Designing a minibinder for a TetR/AcrR family regulator

An arginine stands out at this site on the target, a TetR/AcrR family transcriptional regulator from Schaedlerella: it offers a positive charge beside a largely hydrophobic surface. Our binder has 64 residues and three helices. All structures and binding outcomes here are computed rather than measured.

Target sequence: MAGVGRTSFYRNYKEKEDIVKAYVERLFQDWVNKYKETPDLPAREVVWIVFSHFEAHRDFYTLLNERGLVYLLKDIILNLCGFNPEQEMRAAYSSAYVAFFLYGWIEVWFRRGMKDTAEELIAYLPQ

Starting binder: NNGEFLAILLRAMIEILRRAAKQSGGAPRRFYRRLARFLAEELRDVAEENGMPKYDPFLRKLEQ

Computed backbone of the complex, before any changes:
């Protein structure tokens, strides 16, 4: 296992994380911009938009899963929700609650082979 | 930005919890209502900190 030092390993690992983070953040920025155009989105449409993205980019997320990089989505989503362990309790647990709701459903979706459609998923939200 | 993304998710989760409460009774209904109120207080602060008065009508509706 010669040829890659510890510093080079961290640089390459950081680059993969930065690529995934940038792509996911672009997704959610496009989402935020869409919200500015239609400000009264019901919860099921919010959930649908998120999962329709994952569904539409299935090939990318399949590759991410095969490369063992799905774990990055958890911390990326927590960060996008503004989670910081130094926050006051309400802020910390509120951001964690919504982040882990989103990530938990994404994790299940991955474990189910990414076969469930966004429309099927929103059918399980309270009516 | 992170505040806007968080606000969008908080609003959605609050709605989901409120609907779950309407479909429930007893202890589950009380839990859903308490959790929704807990998240609504955070949404109020996030919206104020990020200059998002668009959530004011939604938050007022929850108090009814």
């Amino acid at each position: 296992m010669a040829g890659v030092g510890r510093t080079s390993f961290y640089r390459n690992y950081k680059e993969k994380e930065d690529i995934v983070k940038a792509y996911v953040e672009r997704l959610f920025q496009d989402w935020v911009n869409k919200y500015k155009e239609t400000p009264d989105l019901p919860a099921r449409e919010v959930v649908w938009i998120v999962f329709s993205h994952f569904e539409a980019h299935r090939d990318f997320y399949t590759l991410l899963n095969e490369r063992g990089l799905v774990y990055l989505l958890k911390d990326i989503i927590l960060n996008l929700c503004g989670f910081n362990p130094e926050q006051e309790m309400r802020a910390a647990y509120s951001s964690a609650y919504v982040a882990f709701f989103l990530y938990g459903w994404i994790e299940v979706w991955f474990r189910r082979g990414m076969k469930d459609t966004a429309e099927e998923l929103i059918a399980y939200l309270p009516q | 930005n992170n505040g806007e993304f968080l606000a969008i998710l908080l609003r959605a989760m609050i709605e989901i919890l409120r609907r779950a409460a309407k479909q429930s009774g007893g202890a589950p209904r009380r839990f859903y209502r308490r959790l929704a109120r807990f998240l609504a207080e955070e949404l109020r602060d996030v919206a104020e900190e990020n200059g998002m008065p668009k959530y004011d009508p939604f938050l007022r509706k929850l108090e009814q």

The binder's first helix lays Phe5, Ile8, Leu9, Met13 and Ile16 along the hydrophobic surface, while Glu42 and Asp45 on its second helix form salt bridges with that arginine, target Arg90. Each mutant is made from the running best and compared with it.

1. With tryptophan in place of Tyr55, the binder is predicted to hold the target less firmly. Neither ring, on the third helix, touches the target steadily, and binder Glu41 even gains a salt bridge to target Arg90. The contacts do not explain the loss.

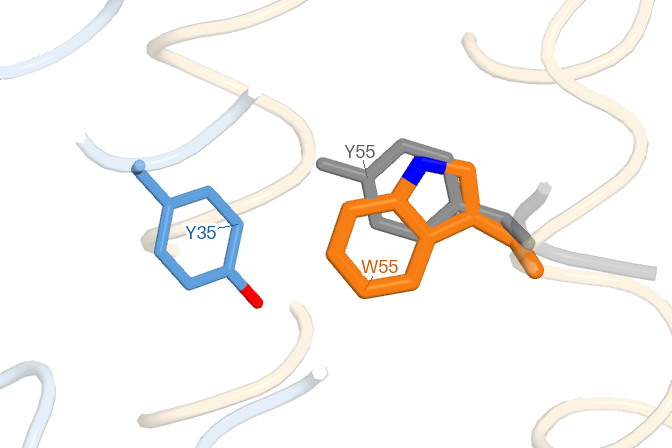
Tryptophan in place of binder Tyr55 near target Tyr35, with the old side chain gray, the new one orange and target residues blue. In every panel, a dashed line is a polar contact in that particular model; the text follows the consensus of the predictions, so the two can differ.

2. Where we put isoleucine in place of Gln23 and asparagine in place of Leu39, predicted affinity falls steeply. Position 23 leaves target Pro126, and binder Arg19 loses its hydrogen bond to the backbone of target Gln127. Position 39 trades packing on target Ser94 and Tyr97 for a hydrogen bond to the serine, perhaps poor compensation for hydrophobic contact. Either mutation could be responsible.

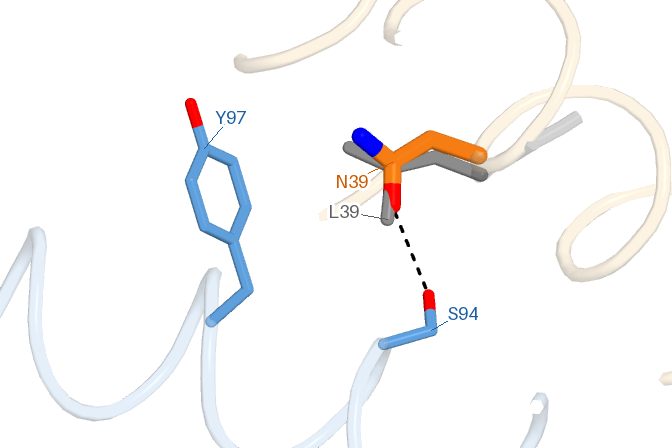
Asparagine in place of binder Leu39, with target Ser94 and Tyr97.

3. The short version for valine in place of Asn2 and glutamine in place of Asp45: likely no change in binding. Asn2 only grazes target Leu80, so valine has little to lose. Gln45 turns the salt bridge with target Arg90 into a hydrogen bond, suggesting that this particular charge is dispensable.

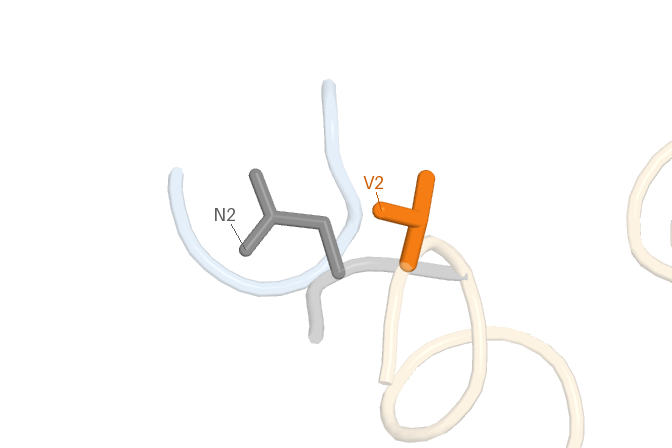
Valine in place of binder Asn2, with the old binder laid onto the new pose and no target residue close enough to draw.

4. We evaluate methionine in place of Gln23 with valine in place of Tyr55, and the pair badly hurts predicted binding. Methionine still rests on target Pro126, and valine merely brushes target Pro39. These contacts offer no clear cause, though both positions have now appeared in another unfavorable mutant.

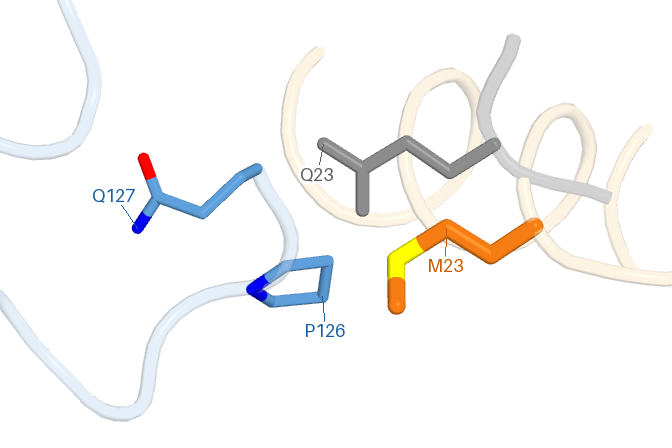
Methionine in place of binder Gln23, with target Pro126 and Gln127.

5. With glutamate in place of Asp45 and valine in place of Lys54, the binder is expected to lose affinity relative to the running best. Glutamate keeps the bridge to target Arg90, while valine gives up lysine's faint contact with target Tyr35 and Lys36. Elsewhere, binder Glu41 gains a bridge to target Arg90, but binder Arg11 loses its bridge to target Asp40, which may be the costlier change.

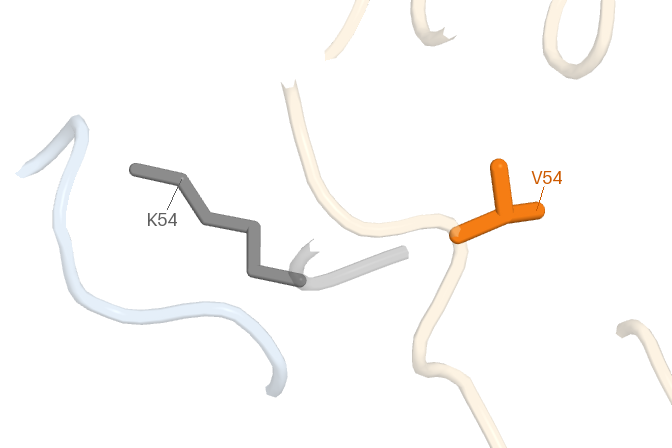
Valine in place of binder Lys54, with the old binder superposed on the new pose and no target residue near enough to show.

6. What happens to predicted binding with aspartate in place of Glu4 is that it goes up. The shorter acid, early in the first helix, stays against target Lys36 but leaves target Val32. Binder Ile8 leaves target Trp31, and binder Asn1 gains a hydrogen bond to the backbone of target Asn79, so the helix end may settle more favorably. The bridge from binder Glu41 to target Arg90 also forms, but unfavorable mutants have it too. This becomes the running best.

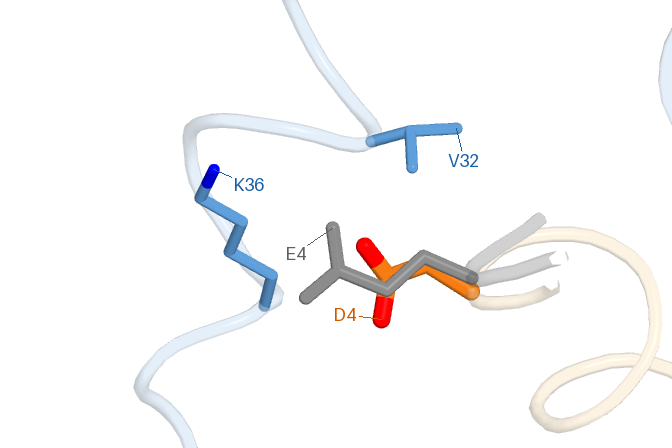
Aspartate in place of binder Glu4, with target Val32 and Lys36.

7. With glycine in place of Glu15 and glutamine in place of Glu42, the modelled binder holds the target less firmly. Glycine loses both the packing on target Pro42 and Ala43 and the hydrogen bond to the latter's backbone; it also tends to destabilize helices. Gln42 keeps its packing and exchanges the bridge to target Arg90 for a hydrogen bond. Glycine is the likelier cause, though it is not tested alone.

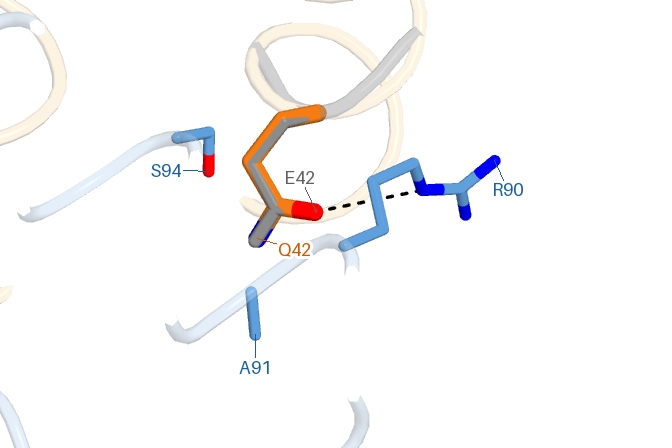
Glutamine in place of binder Glu42, with target Arg90, Ala91 and Ser94.

8. Where the second helix takes threonine in place of Leu35 and methionine in place of Phe38, computed affinity climbs. Threonine stays on target Tyr97. Methionine keeps phenylalanine's contact with target Arg90 but drops target Ser94 and Tyr97, and binder Leu17 now reaches that tyrosine. Slimmer side chains may let the helices fit better around it. We carry both mutations forward without crediting either alone.

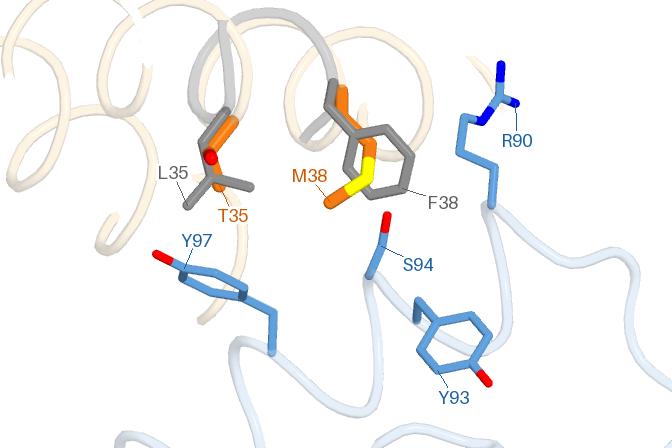
Threonine in place of binder Leu35 and methionine in place of binder Phe38, with target Arg90, Tyr93, Ser94 and Tyr97.

9. The short version for methionine in place of Leu17: binding probably unchanged in the model. Leucine packs against target Tyr97, whereas methionine only skims it. Close contact from this position therefore seems optional, and we keep leucine.

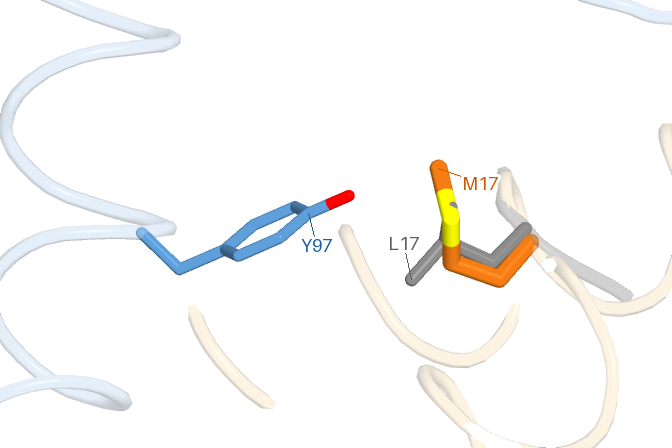
Methionine in place of binder Leu17, with target Tyr97.

10. Binding is evaluated for glutamate in place of Arg11 and leucine in place of Glu15, which together are predicted to hurt it severely. The charge reversal removes the salt bridge to target Asp40 and the packing on target Leu41, and may repel the aspartate. Leucine still touches target Ala43 but has no polar group to bond with its backbone. Binder Phe5 and Ile16 also shed contacts, and a new bridge from binder Asp4 to target Lys36 apparently cannot compensate.

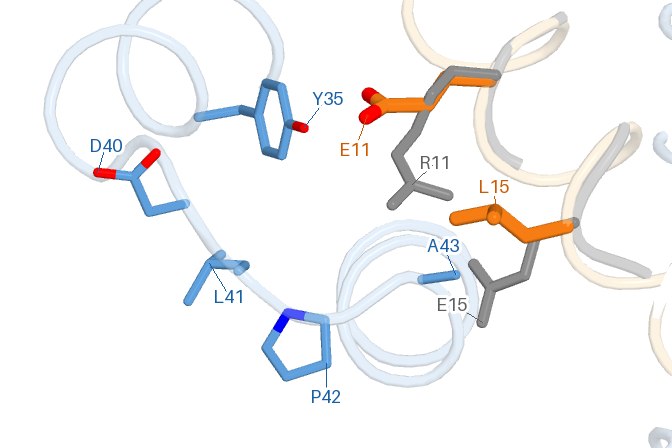
Glutamate in place of binder Arg11 and leucine in place of binder Glu15, with target Tyr35, Asp40, Leu41, Pro42 and Ala43.

11. With threonine in place of Glu42, the binder should show parity with the running best in predicted affinity. The bridge to target Arg90 and contact with target Ala91 disappear, but threonine packs on target Ser94 and hydrogen bonds to it. A small polar residue seems able to stand in for the acid.

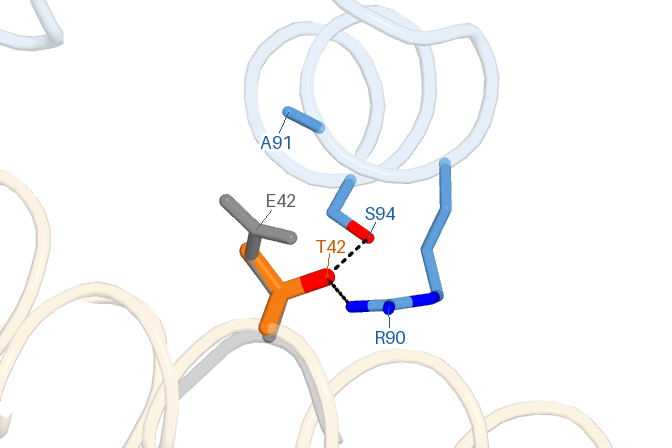
Threonine in place of binder Glu42, with target Arg90, Ala91 and Ser94.

12. Given lysine in place of Arg19 and arginine in place of Lys61, predicted binding stays put. Lys19 still lies against target Pro126 and Gln127, without arginine's backbone hydrogen bond, and binder Ala20 loses contact with the proline. Arg61 scarcely reaches target Asp40. The lost hydrogen bond appears to matter little.

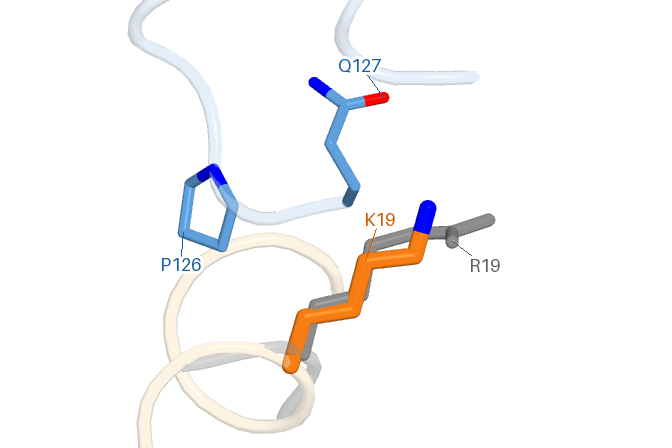
Lysine in place of binder Arg19, with target Pro126 and Gln127.

13. With lysine in place of Leu6, the binder is predicted to hold the target just as firmly. Lysine's long chain preserves packing on target Cys81 and Ser95, and it adds hydrogen bonds to target Ser94, Ser95 and the Ala91 backbone. The cost of shielding a charge from water, or the withdrawal of binder Met13 and Leu17 from target Tyr97, may offset these gains.

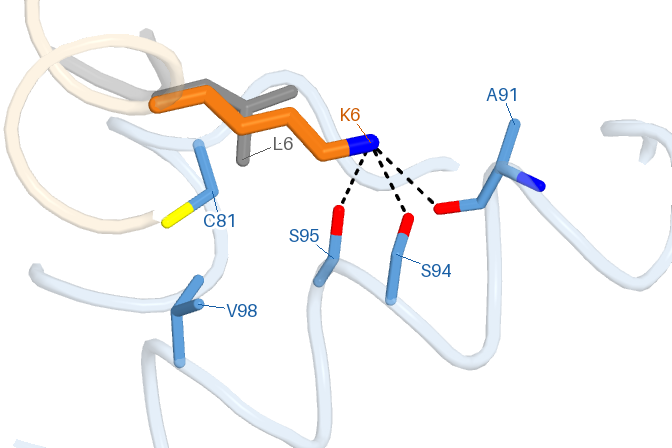
Lysine in place of binder Leu6, with target Cys81, Ala91, Ser94, Ser95 and Val98.

14. Where we put glutamine in place of Arg11 and proline in place of Glu42, expected affinity plunges. The complex cannot be modelled reliably, so the new contacts are unknown. Neither residue can recreate the old bridges to target Asp40 and Arg90, and proline may distort the second helix.

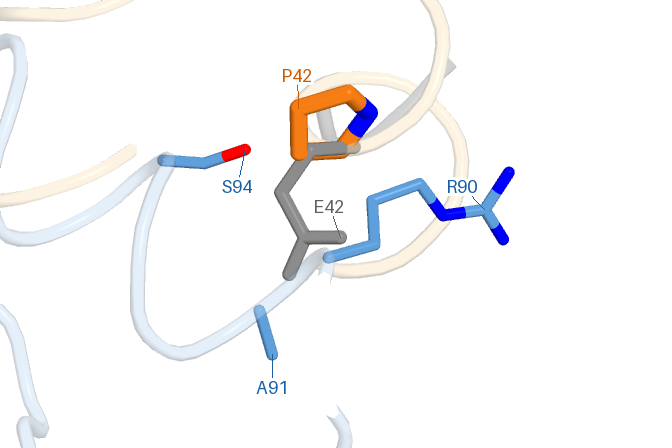
Proline in place of binder Glu42, with target Arg90, Ala91 and Ser94.

15. The short version for lysine in place of Arg19 with threonine in place of Glu42: no predicted change. Lysine again keeps the packing on target Pro126 and Gln127 without the hydrogen bond. Threonine now hydrogen bonds to both target Arg90 and Ser94. These separately tolerated mutations also appear compatible.

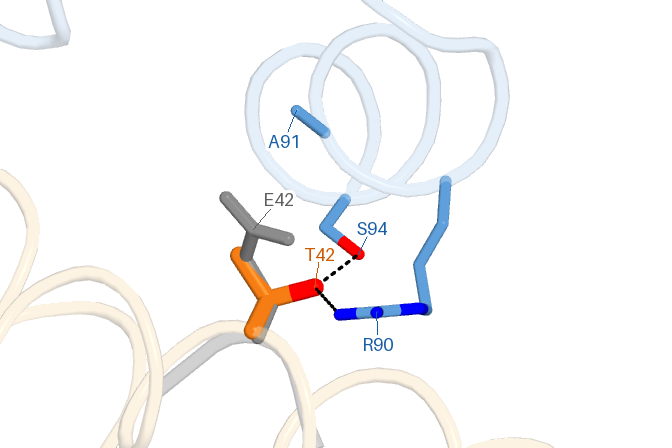
Threonine in place of binder Glu42, beside target Arg90, Ala91 and Ser94.

16. We evaluate asparagine in place of Met13 with aspartate in place of Glu41, and the pair helps predicted binding. Asparagine, though polar, retains methionine's contacts with target Tyr97, Val98 and Phe101. Aspartate stays against target Arg90 without the salt bridge. Binder Leu39 now also reaches target Val98, so shorter side chains may allow a closer fit, though we cannot separate their effects. Both enter the running best.

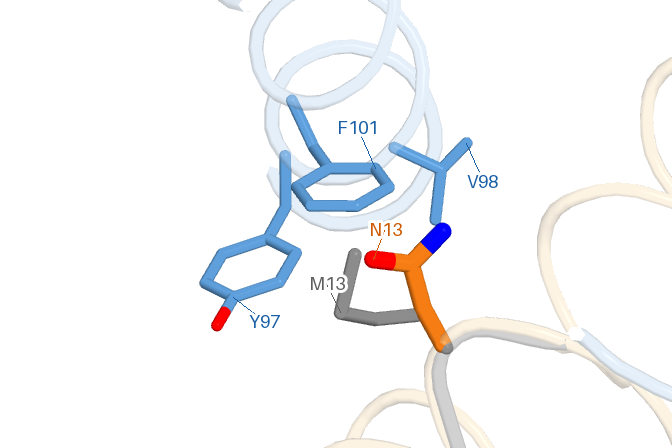
Asparagine in place of binder Met13, with target Tyr97, Val98 and Phe101.

17. With isoleucine in place of Leu9 and leucine in place of Tyr55, the binder shows a computed loss in affinity. Isoleucine keeps target Val98 but loses target Leu102, and binder Asn1, Phe5 and Leu6 each give up a contact while Phe5 and Ile8 gain others. Leu55 packs on target Pro39 and Asp40, where tyrosine only grazes the proline. The first helix may sit less well, but every mutant lacking Tyr55 has fared worse, so the cause is ambiguous.

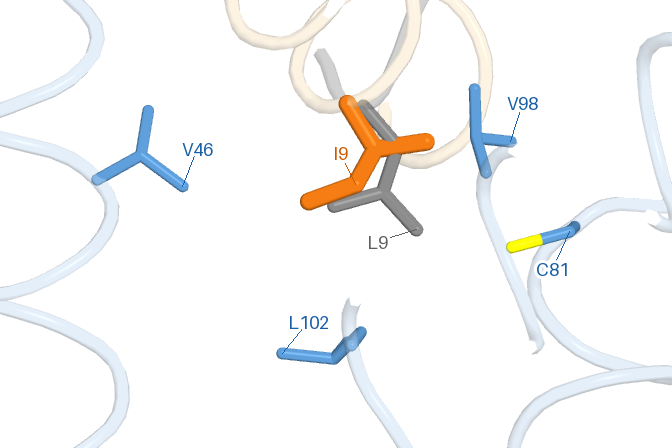
Isoleucine in place of binder Leu9, with target Val46, Cys81, Val98 and Leu102.

18. What happens with alanine in place of Leu9 and arginine in place of Glu42 is that predicted binding drops sharply. Alanine also loses target Leu102, probably leaving a gap. Arg42 hydrogen bonds to target Ser94, Ser95 and the Ala91 backbone, but forfeits the salt bridge and brings a like charge near target Arg90. Either could contribute.

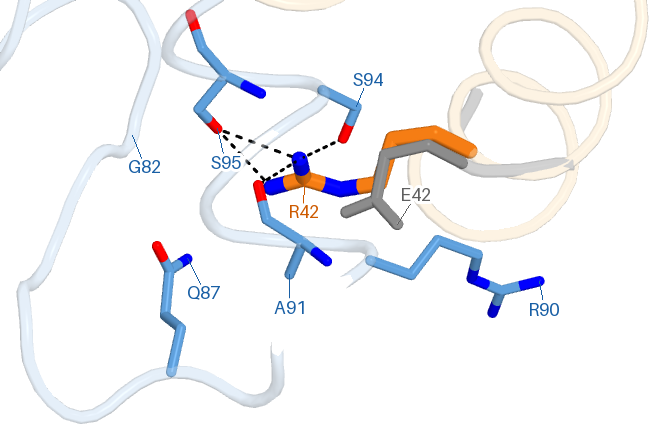
Arginine in place of binder Glu42, with target Gly82, Gln87, Arg90, Ala91, Ser94 and Ser95.

The overall best is mutant 16, which carries Asp4, Asn13, Thr35, Met38 and Asp41. It is predicted to bind far better than the starting design, with a confidently modelled interface.

Final binder: NNGDFLAILLRANIEILRRAAKQSGGAPRRFYRRTARMLADELRDVAEENGMPKYDPFLRKLEQ

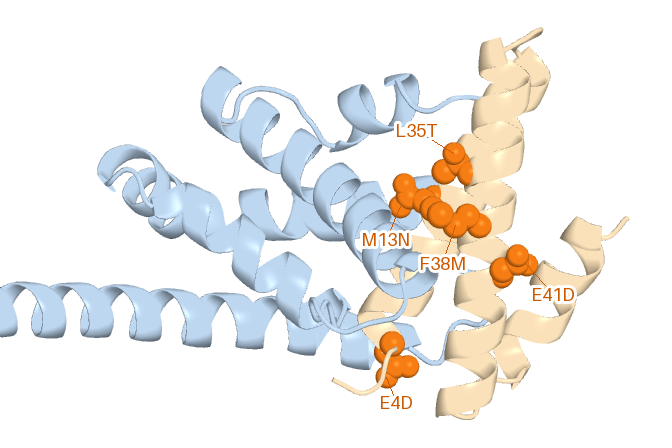
The final complex, with the target pale blue, the binder pale orange and side chains that differ from the start as orange spheres.

What does this target want? The predictions favor a hydrophobic core on the first helix: binder Phe5 among target Phe28, Trp31 and Leu80, Leu9 on target Val98 and Leu102, and Ile16 by target Phe101 and Pro126. Of these, only Leu9 is varied. Leu39 adds packing from the second helix. At the edge, the favored designs keep binder Arg11 paired with target Asp40 and binder Glu15 bonded to the target Ala43 backbone.

The predictions also favor compact side chains at binder positions 4, 13, 35 and 41, and methionine at 38, although only Asp4 is tested alone. Facing target Arg90, binder positions 42 and 45 each accept an acid or a suitable neutral polar residue. Avoid replacing binder Tyr55 with tryptophan. On the weaker evidence of paired mutations, also avoid proline or arginine at 42 and changes to binder Leu9, Arg11, Glu15, Gln23 or Leu39.